# A nanobody against a Flavobacterium DUF2750 protein

The target was a DUF2750 domain-containing protein from Flavobacterium. Its binding site combined a strand edge, helical surfaces and a loop rich in hydrophobic residues, with acidic side chains scattered around them.

Target sequence: MQTFKVGDCWSVKNVSESYILVTRIDDVGNNRVVHVSYWDNQEREVLHLPISIEKFISSVKNKIGEKKVPKENLEAILVWQEDLGGVWDIEINEIIDITFSTINFEDMDLDSADLQS

Starting nanobody (VHH, 117 residues): QVQLVESGGGLVQAGDSLRLSCAASGRTSILNTMGWFRQAPGKERERVASILWGGSSTDYADSVKGRFTISRDNAKRTLYLQMNTLKPEDTAVYYCAALSYSLSDYWGQGTQVTVSS

The predicted pose of the binder on its target:
Amino acid sequence: MQTFKVGDCWSVKNVSESYILVTRIDDVGNNRVVHVSYWDNQEREVLHLPISIEKFISSVKNKIGEKKVPKENLEAILVWQEDLGGVWDIEINEIIDITFSTINFEDMDLDSADLQS
Amino acid sequence: QVQLVESGGGLVQAGDSLRLSCAASGRTSILNTMGWFRQAPGKERERVASILWGGSSTDYADSVKGRFTISRDNAKRTLYLQMNTLKPEDTAVYYCAALSYSLSDYWGQGTQVTVSS
């Protein structure tokens, strides 16, 4: 079982030329969440992903460095906390696929949603 | 869970600029993508611009590229649309919209933009 800490940079299984930065670790009682930021070589960025510790461990590949956590990325965690945000319990590569699949709204039938608003 | 409220619409002349705002409230941490749609009388609602809520990726309809800019301020939970070089054909009700990670959609009530020649 690999150890990890805040400031670690890890490569991600099944996501080439990308890394995550561990920005915060919540490991108190039933609150076991690893908070990360994501970057890749396509200049894509996700400021905050709250991931269950089990899925973080299973999703990372190699430690590739360490980095100071930027202020904006810490602030994103606070917004998530104020909003009582949820936690991802799937692999990081799947989270990334979901996150970037909806940018143009083409994956969603917006016509059915219009009838409800 | 999430409510969206647009503001900033109005009557302007061709060539003018206008900035729309969308205030998001509630559990905004569930949102993946936000965007702007518009609907002119007698026409289908169309996507204008979209942005990854927790990142930097954007997408624009061809008819507004180079004139409109979408942006966000997550600390203020606000989405913006800067509309420059407005044309009469930009006249429409503009709607703020969001997709959650679970593909639930949320819509604002709309704000009227009228561009006179």
């Amino acid at each position: 079982m690999q150890t990890f800490k805040v400031g670690d940079c890890w490569s991600v299984k099944n996501v080439s030329e990308s890394y995550i930065l561990v920005t915060r670790i919540d490991d108190v009682g039933n609150n076991r969440v690893v908070h990360v930021s994501y970057w890749d070589n396509q200049e894509r960025e996700v400021l905050h992903l709250p991931i269950s510790i089990e899925k973080f461990i299973s999703s990372v590949k190699n430690k590739i460095g360490e980095k100071k956590v930027p202020k904006e990325n810490l602030e994103a965690i606070l917004v998530w906390q104020e909003d009582l945000g949820g936690v991802w319990d799937i692999e990081i590569n799947e989270i990334i696929d979901i996150t970037f699949s909806t940018i143009n709204f083409e994956d969603m039938d917006l016509d059915s949603a219009d009838l409800q608003s | 869970q999430v409510q969206l409220v647009e503001s900033g619409g109005g009557l302007v002349q061709a060539g003018d600029s206008l900035r729309l705002s969308c205030a998001a409230s509630g559990r905004t941490s569930i949102l993946n993508t936000m965007g702007w749609f518009r609907q002119a009388p007698g026409k289908e609602r169309e996507r204008v611009a979209s942005i990854l809520w927790g990142g930097s990726s954007t997408d624009y309809a061809d008819s507004v590229k180079g004139r409109f800019t979408i942006s966000r301020d997550n600390a203020k939970r606000t989405l913006y649309l800067q509309m420059n070089t407005l044309k009469p054909e930009d006249t429409a009700v503009y709607y703020c919209a969001a997709l959650s990670y679970s593909l639930s959609d949320y819509w604002g009530q709309g704000t009227q933009v009228t561009v006179s020649s």

Numbering is sequential along each chain and follows no antibody scheme. All structures and binding effects described here were computed, not measured.

In the starting model, the nanobody's CDR1 lay against target T99 and T102, and CDR2 reached toward target L47. Binder T33, F37, R47, S50 and L99 surrounded target F105. Each variant was made from the current lead, the best design up to that point, and compared with it.

## Around target T102 and F105

Swapping in N32R left the nanobody a weaker predicted binder. In CDR1, N32 had packed against target T99 and hydrogen-bonded to T102 and the backbone of I98 and T99. Arginine is probably too long for such close polar contacts, although the variant could not be placed reliably enough to check. The starting design remained the lead.

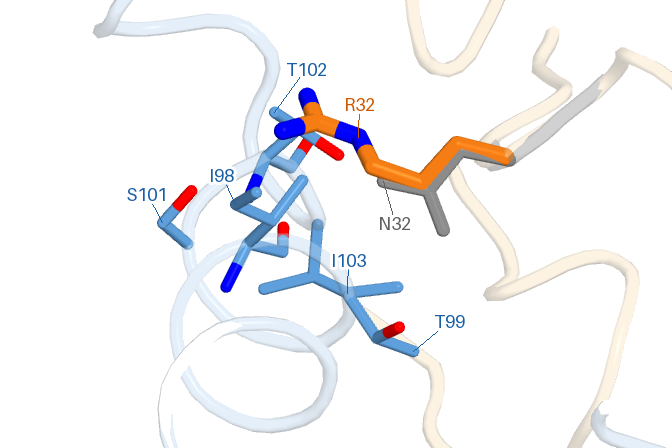
N32R laid onto the earlier pose beside target I98, T99 and T102, with the old side chain gray, the new one orange and target residues blue. The close-ups each come from a single predicted structure, whose polar contacts are dashed; some don't hold up in repeat predictions, and the text doesn't count them.

The L99E variant lost predicted affinity and was dropped. L99, in CDR3, had rested against target T102, F105 and M108, a largely nonpolar surface. No dependable pose emerged with glutamate, but burying a carboxylate there would plausibly cost it its water with little in return.

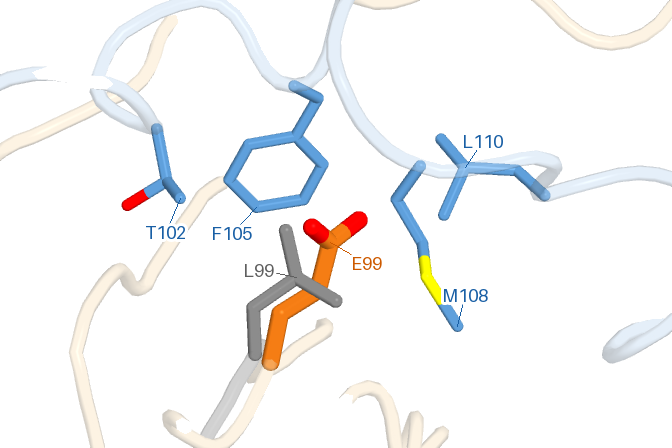
L99E overlaid on the earlier pose, with target T102, F105, M108 and L110.

## CDR2 and the strand edge

The next mutation modeled was S56G, and it appeared to enhance binding. Serine had only grazed target E45, and glycine merely brushed E45, V46 and L47. The larger changes were nearby: binder G55 gained a main-chain hydrogen bond with target L47, and binder L52 packed against target V46 and I103, while CDR1 gave up some contacts. Glycine may have let CDR2 settle along the strand edge. S56G was carried forward.

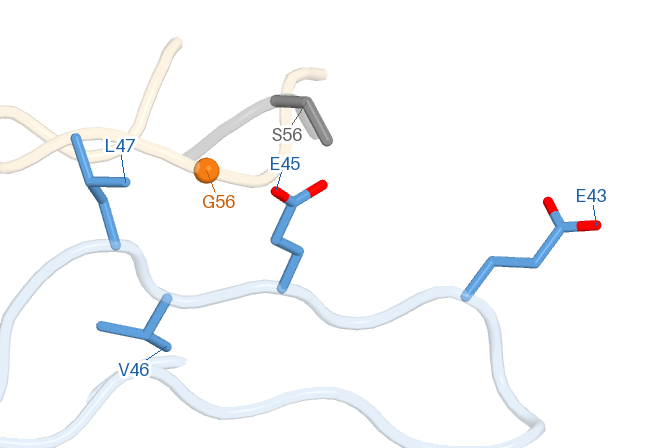
S56G beside target E43, E45, V46 and L47.

With G54S added, the complex was predicted to be more stable, and this became the current lead. Glycine had made glancing contact with target L47, H48 and A76, and serine added only a light touch on V46. Binder N32 regained its packing on target T99, while binder L103 lost target M108. These contacts do not explain the gain well, though serine may steady the loop.

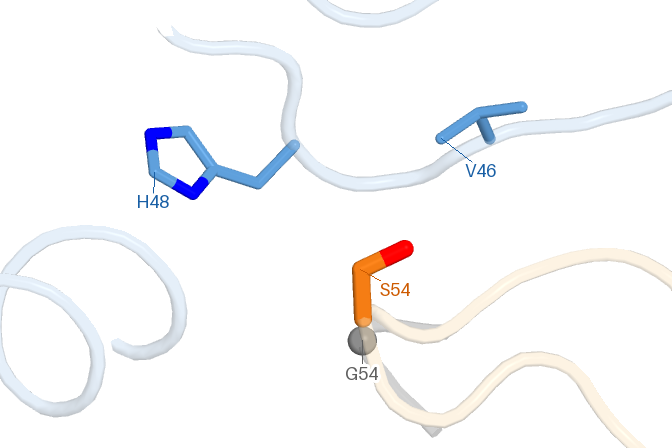
G54S with target V46 and H48.

The computed verdict on I51M was improved binding, so it too was kept. Both isoleucine and methionine scarcely reached target I103. Elsewhere, binder S29 gained a hydrogen bond to the backbone of target D83, and binder A97 came against target F105. The benefit was probably indirect, perhaps through repacking beneath CDR2.

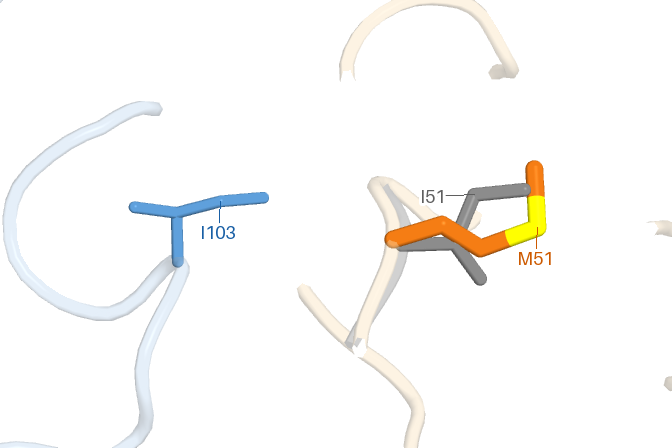
I51M near target I103.

## Across the central interface

Swapping in N32F made the nanobody a far weaker binder in the prediction, and it was not kept. The ring packed against target W88, I98, T99 and T102, but asparagine's hydrogen bonds to T102 and the T99 backbone were gone. Binder L52, S57 and L99 also lost contacts. Extra nonpolar surface apparently could not replace a compact polar fit.

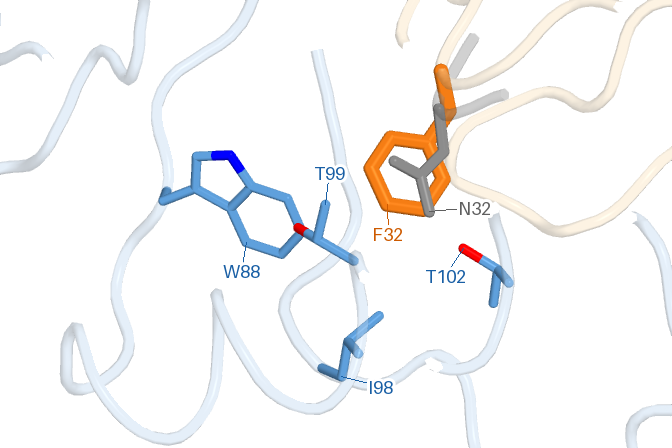
N32F among target W88, I98, T99 and T102.

The G55S variant suffered a large loss of predicted affinity. G55 had tied the CDR2 main chain to that of target L47, and with serine there was no trustworthy pose. Serine can make the same bond in principle, so the likelier problem was a lack of room or a backbone conformation that favors glycine. G55 stayed.

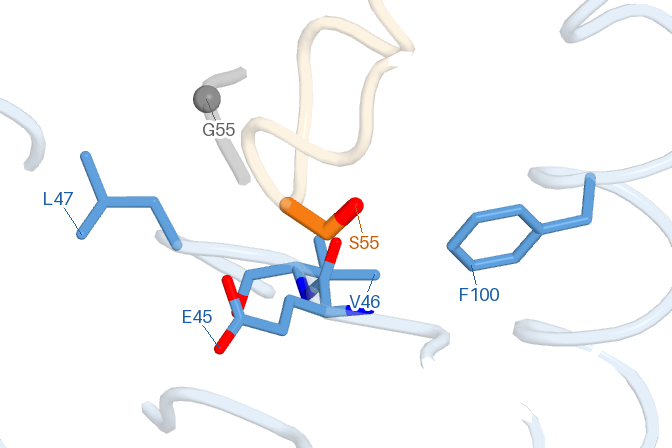
G55S laid onto the earlier pose, with target E45, V46, L47 and F100.

When T33E was modeled, it appeared to impair binding severely and was set aside. In the current lead, this CDR1 threonine packed against target I103 and F105. The variant could not be positioned with confidence, but a longer, charged side chain would be expected to suit those hydrophobic neighbors poorly.

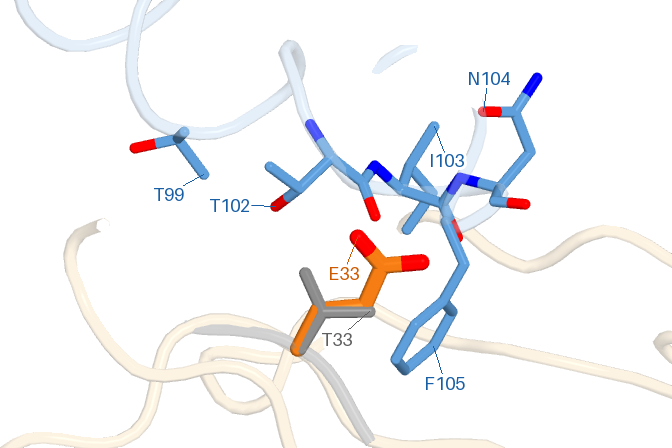
T33E overlaid on the earlier pose, with target T99, T102, I103, N104 and F105.

Once the binder acquired S50D, the modeled complex was much less stable, so serine was retained. At the base of CDR2, S50 had hydrogen-bonded to the backbone of target I103 and packed against F105. Aspartate kept the packing but lost the bond, probably leaving an unsatisfied charge beside the ring. CDR1 lost contacts as well, and a new salt bridge between binder R47 and target E106 did not compensate.

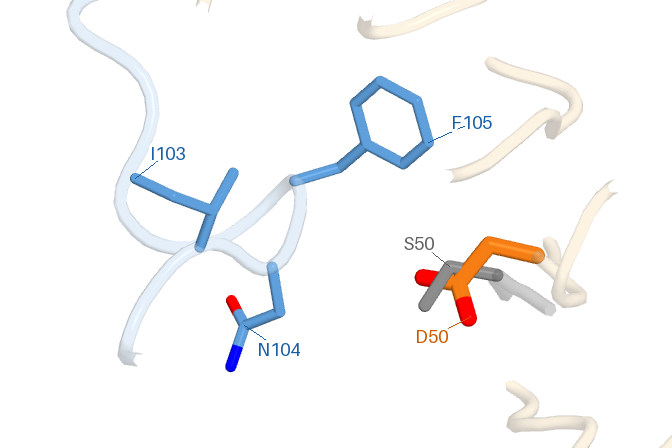
S50D beside target I103, N104 and F105.

For L99I, the predicted verdict was better binding, and the variant became the current lead. Isoleucine kept leucine's contacts with target T102 and F105 but gave up M108, which binder F37 picked up. Binder T33 gained packing on target T102 and a hydrogen bond to its backbone, while binder S29 lost its bond to target D83. Taken with L99E, this suggested a hydrophobic position whose shape influences how its neighbors fit.

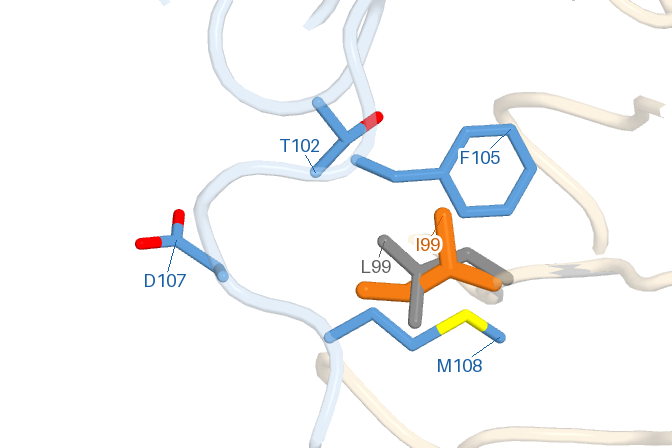
L99I with target T102, F105, D107 and M108.

Swapping N32F into this newer lead again gave a far weaker predicted binder. Phenylalanine lay against target W88, I98 and T102, at the cost of the hydrogen bonds to T102 and the backbone of I98 and T99. Seeing this in both backgrounds strengthened the case that the small amide mattered, and N32 stayed.

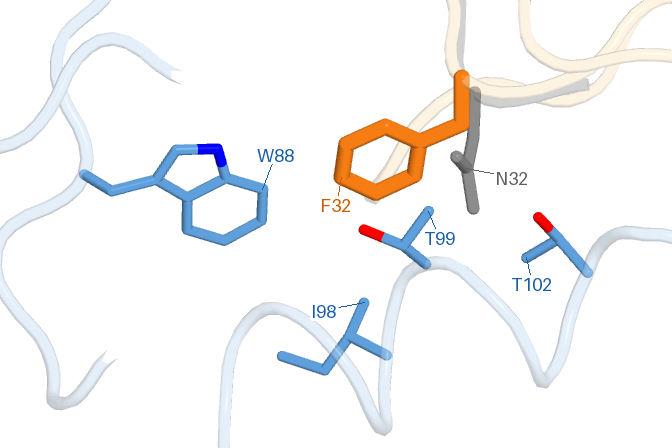
N32F shown with target W88, I98, T99 and T102.

The T33V variant roughly kept the predicted affinity of the current lead, without replacing it. Valine, nearly the same shape as threonine, preserved the packing on target T102, I103 and F105 but could not hydrogen-bond to T102. Binder S29 regained its bond to the backbone of target D83. The hydroxyl thus seemed dispensable, and the contrast with T33E pointed to a need for a small, uncharged side chain.

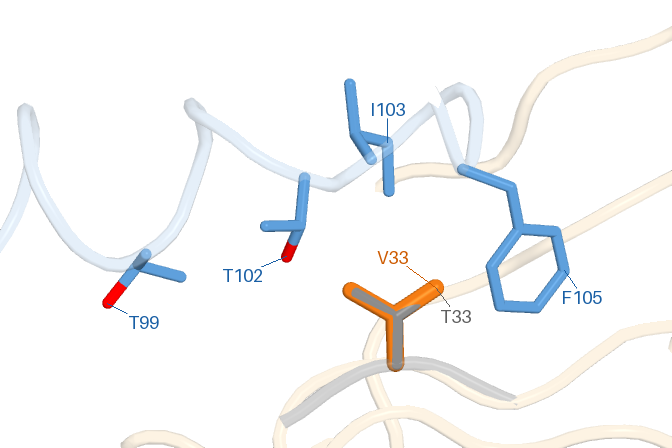
T33V with target T99, T102, I103 and F105.

## The CDR2 turn beside target E45 and L47

Modeled next was G55R, which appeared to impair binding greatly and was discarded. Where glycine had made the main-chain hydrogen bond with target L47, arginine gave no reliable pose. A positive charge might seem attractive on this acidic target, but as with serine, the turn probably could not accommodate a side chain.

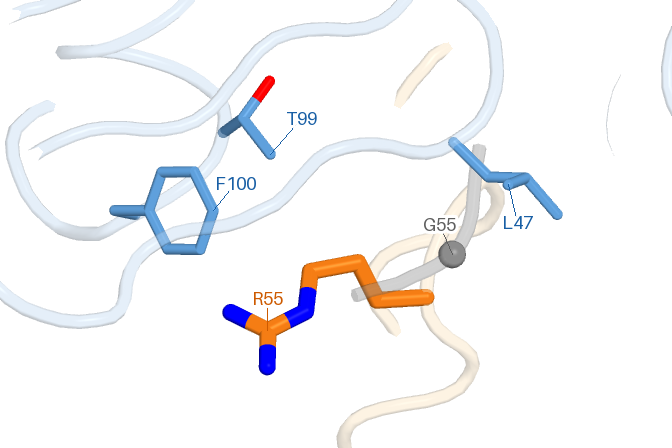
G55R with target L47, T99 and F100.

With G56N in the binder, the complex was predicted to be far less stable, and glycine was kept. G56 had lightly touched target E45 and L47, and asparagine did no more with E45 and E72. The main-chain bond to target L47 moved from binder G55 to S54, and binder L52 lost target V46, suggesting that the loop had slipped along the strand edge.

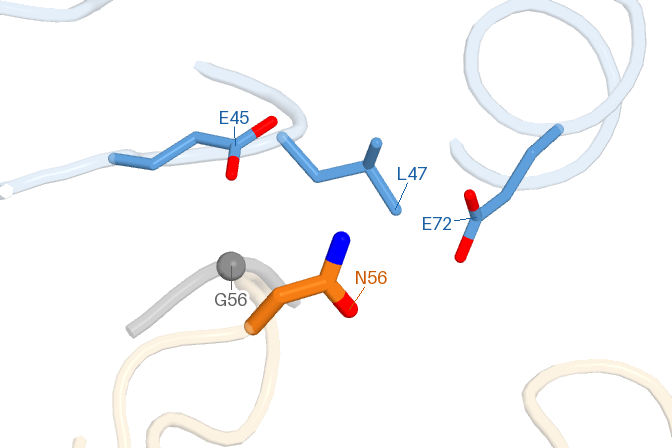
G56N near target E45, L47 and E72.

The computed verdict on G56L was much worse binding, leaving the lead unchanged. Leucine packed against target E45, which glycine had only grazed, but binder S57 lost its main-chain bond to that residue. Binder G55 and L52 again lost target L47 and V46, respectively, while binder S54 bonded to the backbone of target L47 and H48. A side chain at position 56 seemed to push the loop into a less favorable pairing.

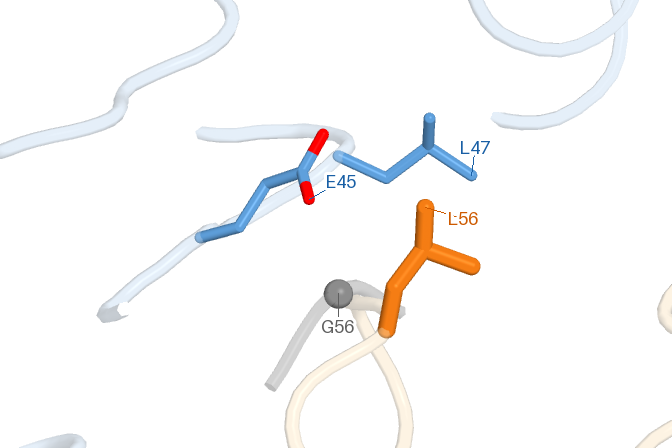
G56L beside target E45 and L47.

Swapping in G55D left a much weaker predicted binder, which was also dropped. The pose was too uncertain to show what became of glycine's bond with target L47. Repulsion from target E45 may have contributed, but with neutral, positive and negative replacements all faring badly, the loss of glycine itself was the simpler explanation.

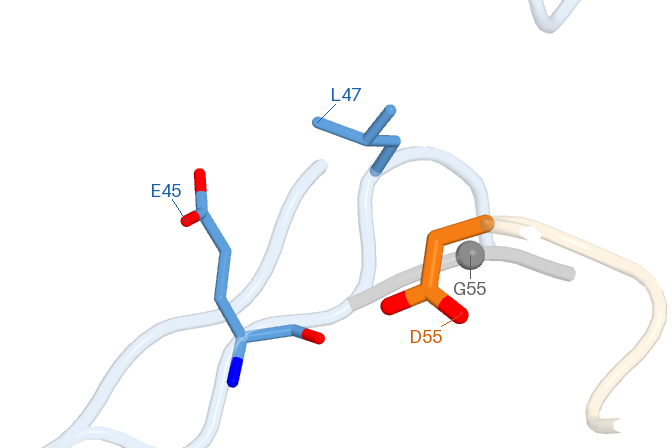
G55D with target E45 and L47.

The S54L variant lost predicted affinity, so serine stayed. Serine had skimmed target V46, L47 and H48, and the larger leucine likewise only skimmed L47, H48 and A76, while binder N74 gained packing on target V79. The contacts offer no clear cause, though leucine may simply have found nowhere to bury itself.

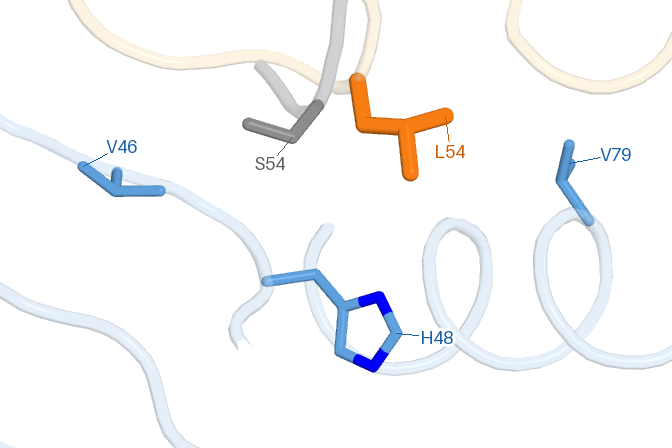
S54L with target V46, H48 and V79.

## The whole interface

The best design carried I51M/G54S/S56G/L99I. It was predicted to bind far better than the starting nanobody, and its interface was modeled with confidence.

Final sequence: QVQLVESGGGLVQAGDSLRLSCAASGRTSILNTMGWFRQAPGKERERVASMLWSGGSTDYADSVKGRFTISRDNAKRTLYLQMNTLKPEDTAVYYCAAISYSLSDYWGQGTQVTVSS

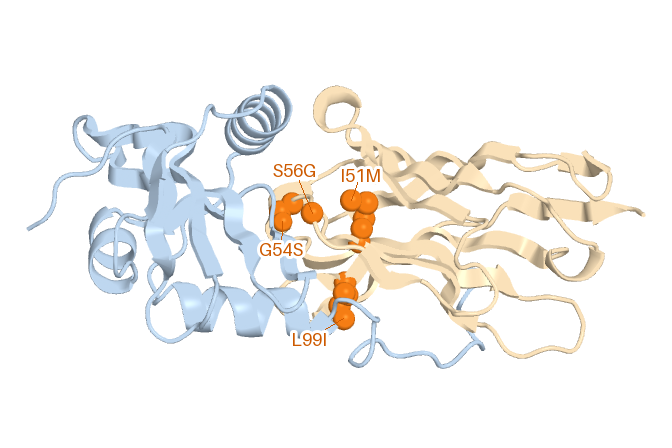
The final complex, with the target pale blue, the binder pale orange and the side chains changed by I51M/G54S/S56G/L99I as orange spheres.

The predictions favored a binder that covered the target's hydrophobic I103, F105 and M108 while satisfying the backbone nearby. On the nanobody, that meant a hydrophobic residue at 99, with isoleucine ahead of leucine, and threonine or valine at 33. It also meant compact hydrogen-bonding side chains, asparagine at 32 and serine at 50. Binder F37, R47, L52, Y101, D105 and W107 supplied further packing, and R77 formed salt bridges with target E82 and D83, although none of these was varied.

At the strand edge, the predictions favored main-chain pairing of binder G55 and S57 with target L47 and E45. The preferred CDR2 had glycine at both 55 and 56, serine at 54 and methionine at 51, even though positions 51, 54 and 56 hardly touched the target. The changes to avoid, by these models, were acidic residues at 33, 50 or 99 around target F105, bulky residues at 32 or 54, and side chains at 55 or 56.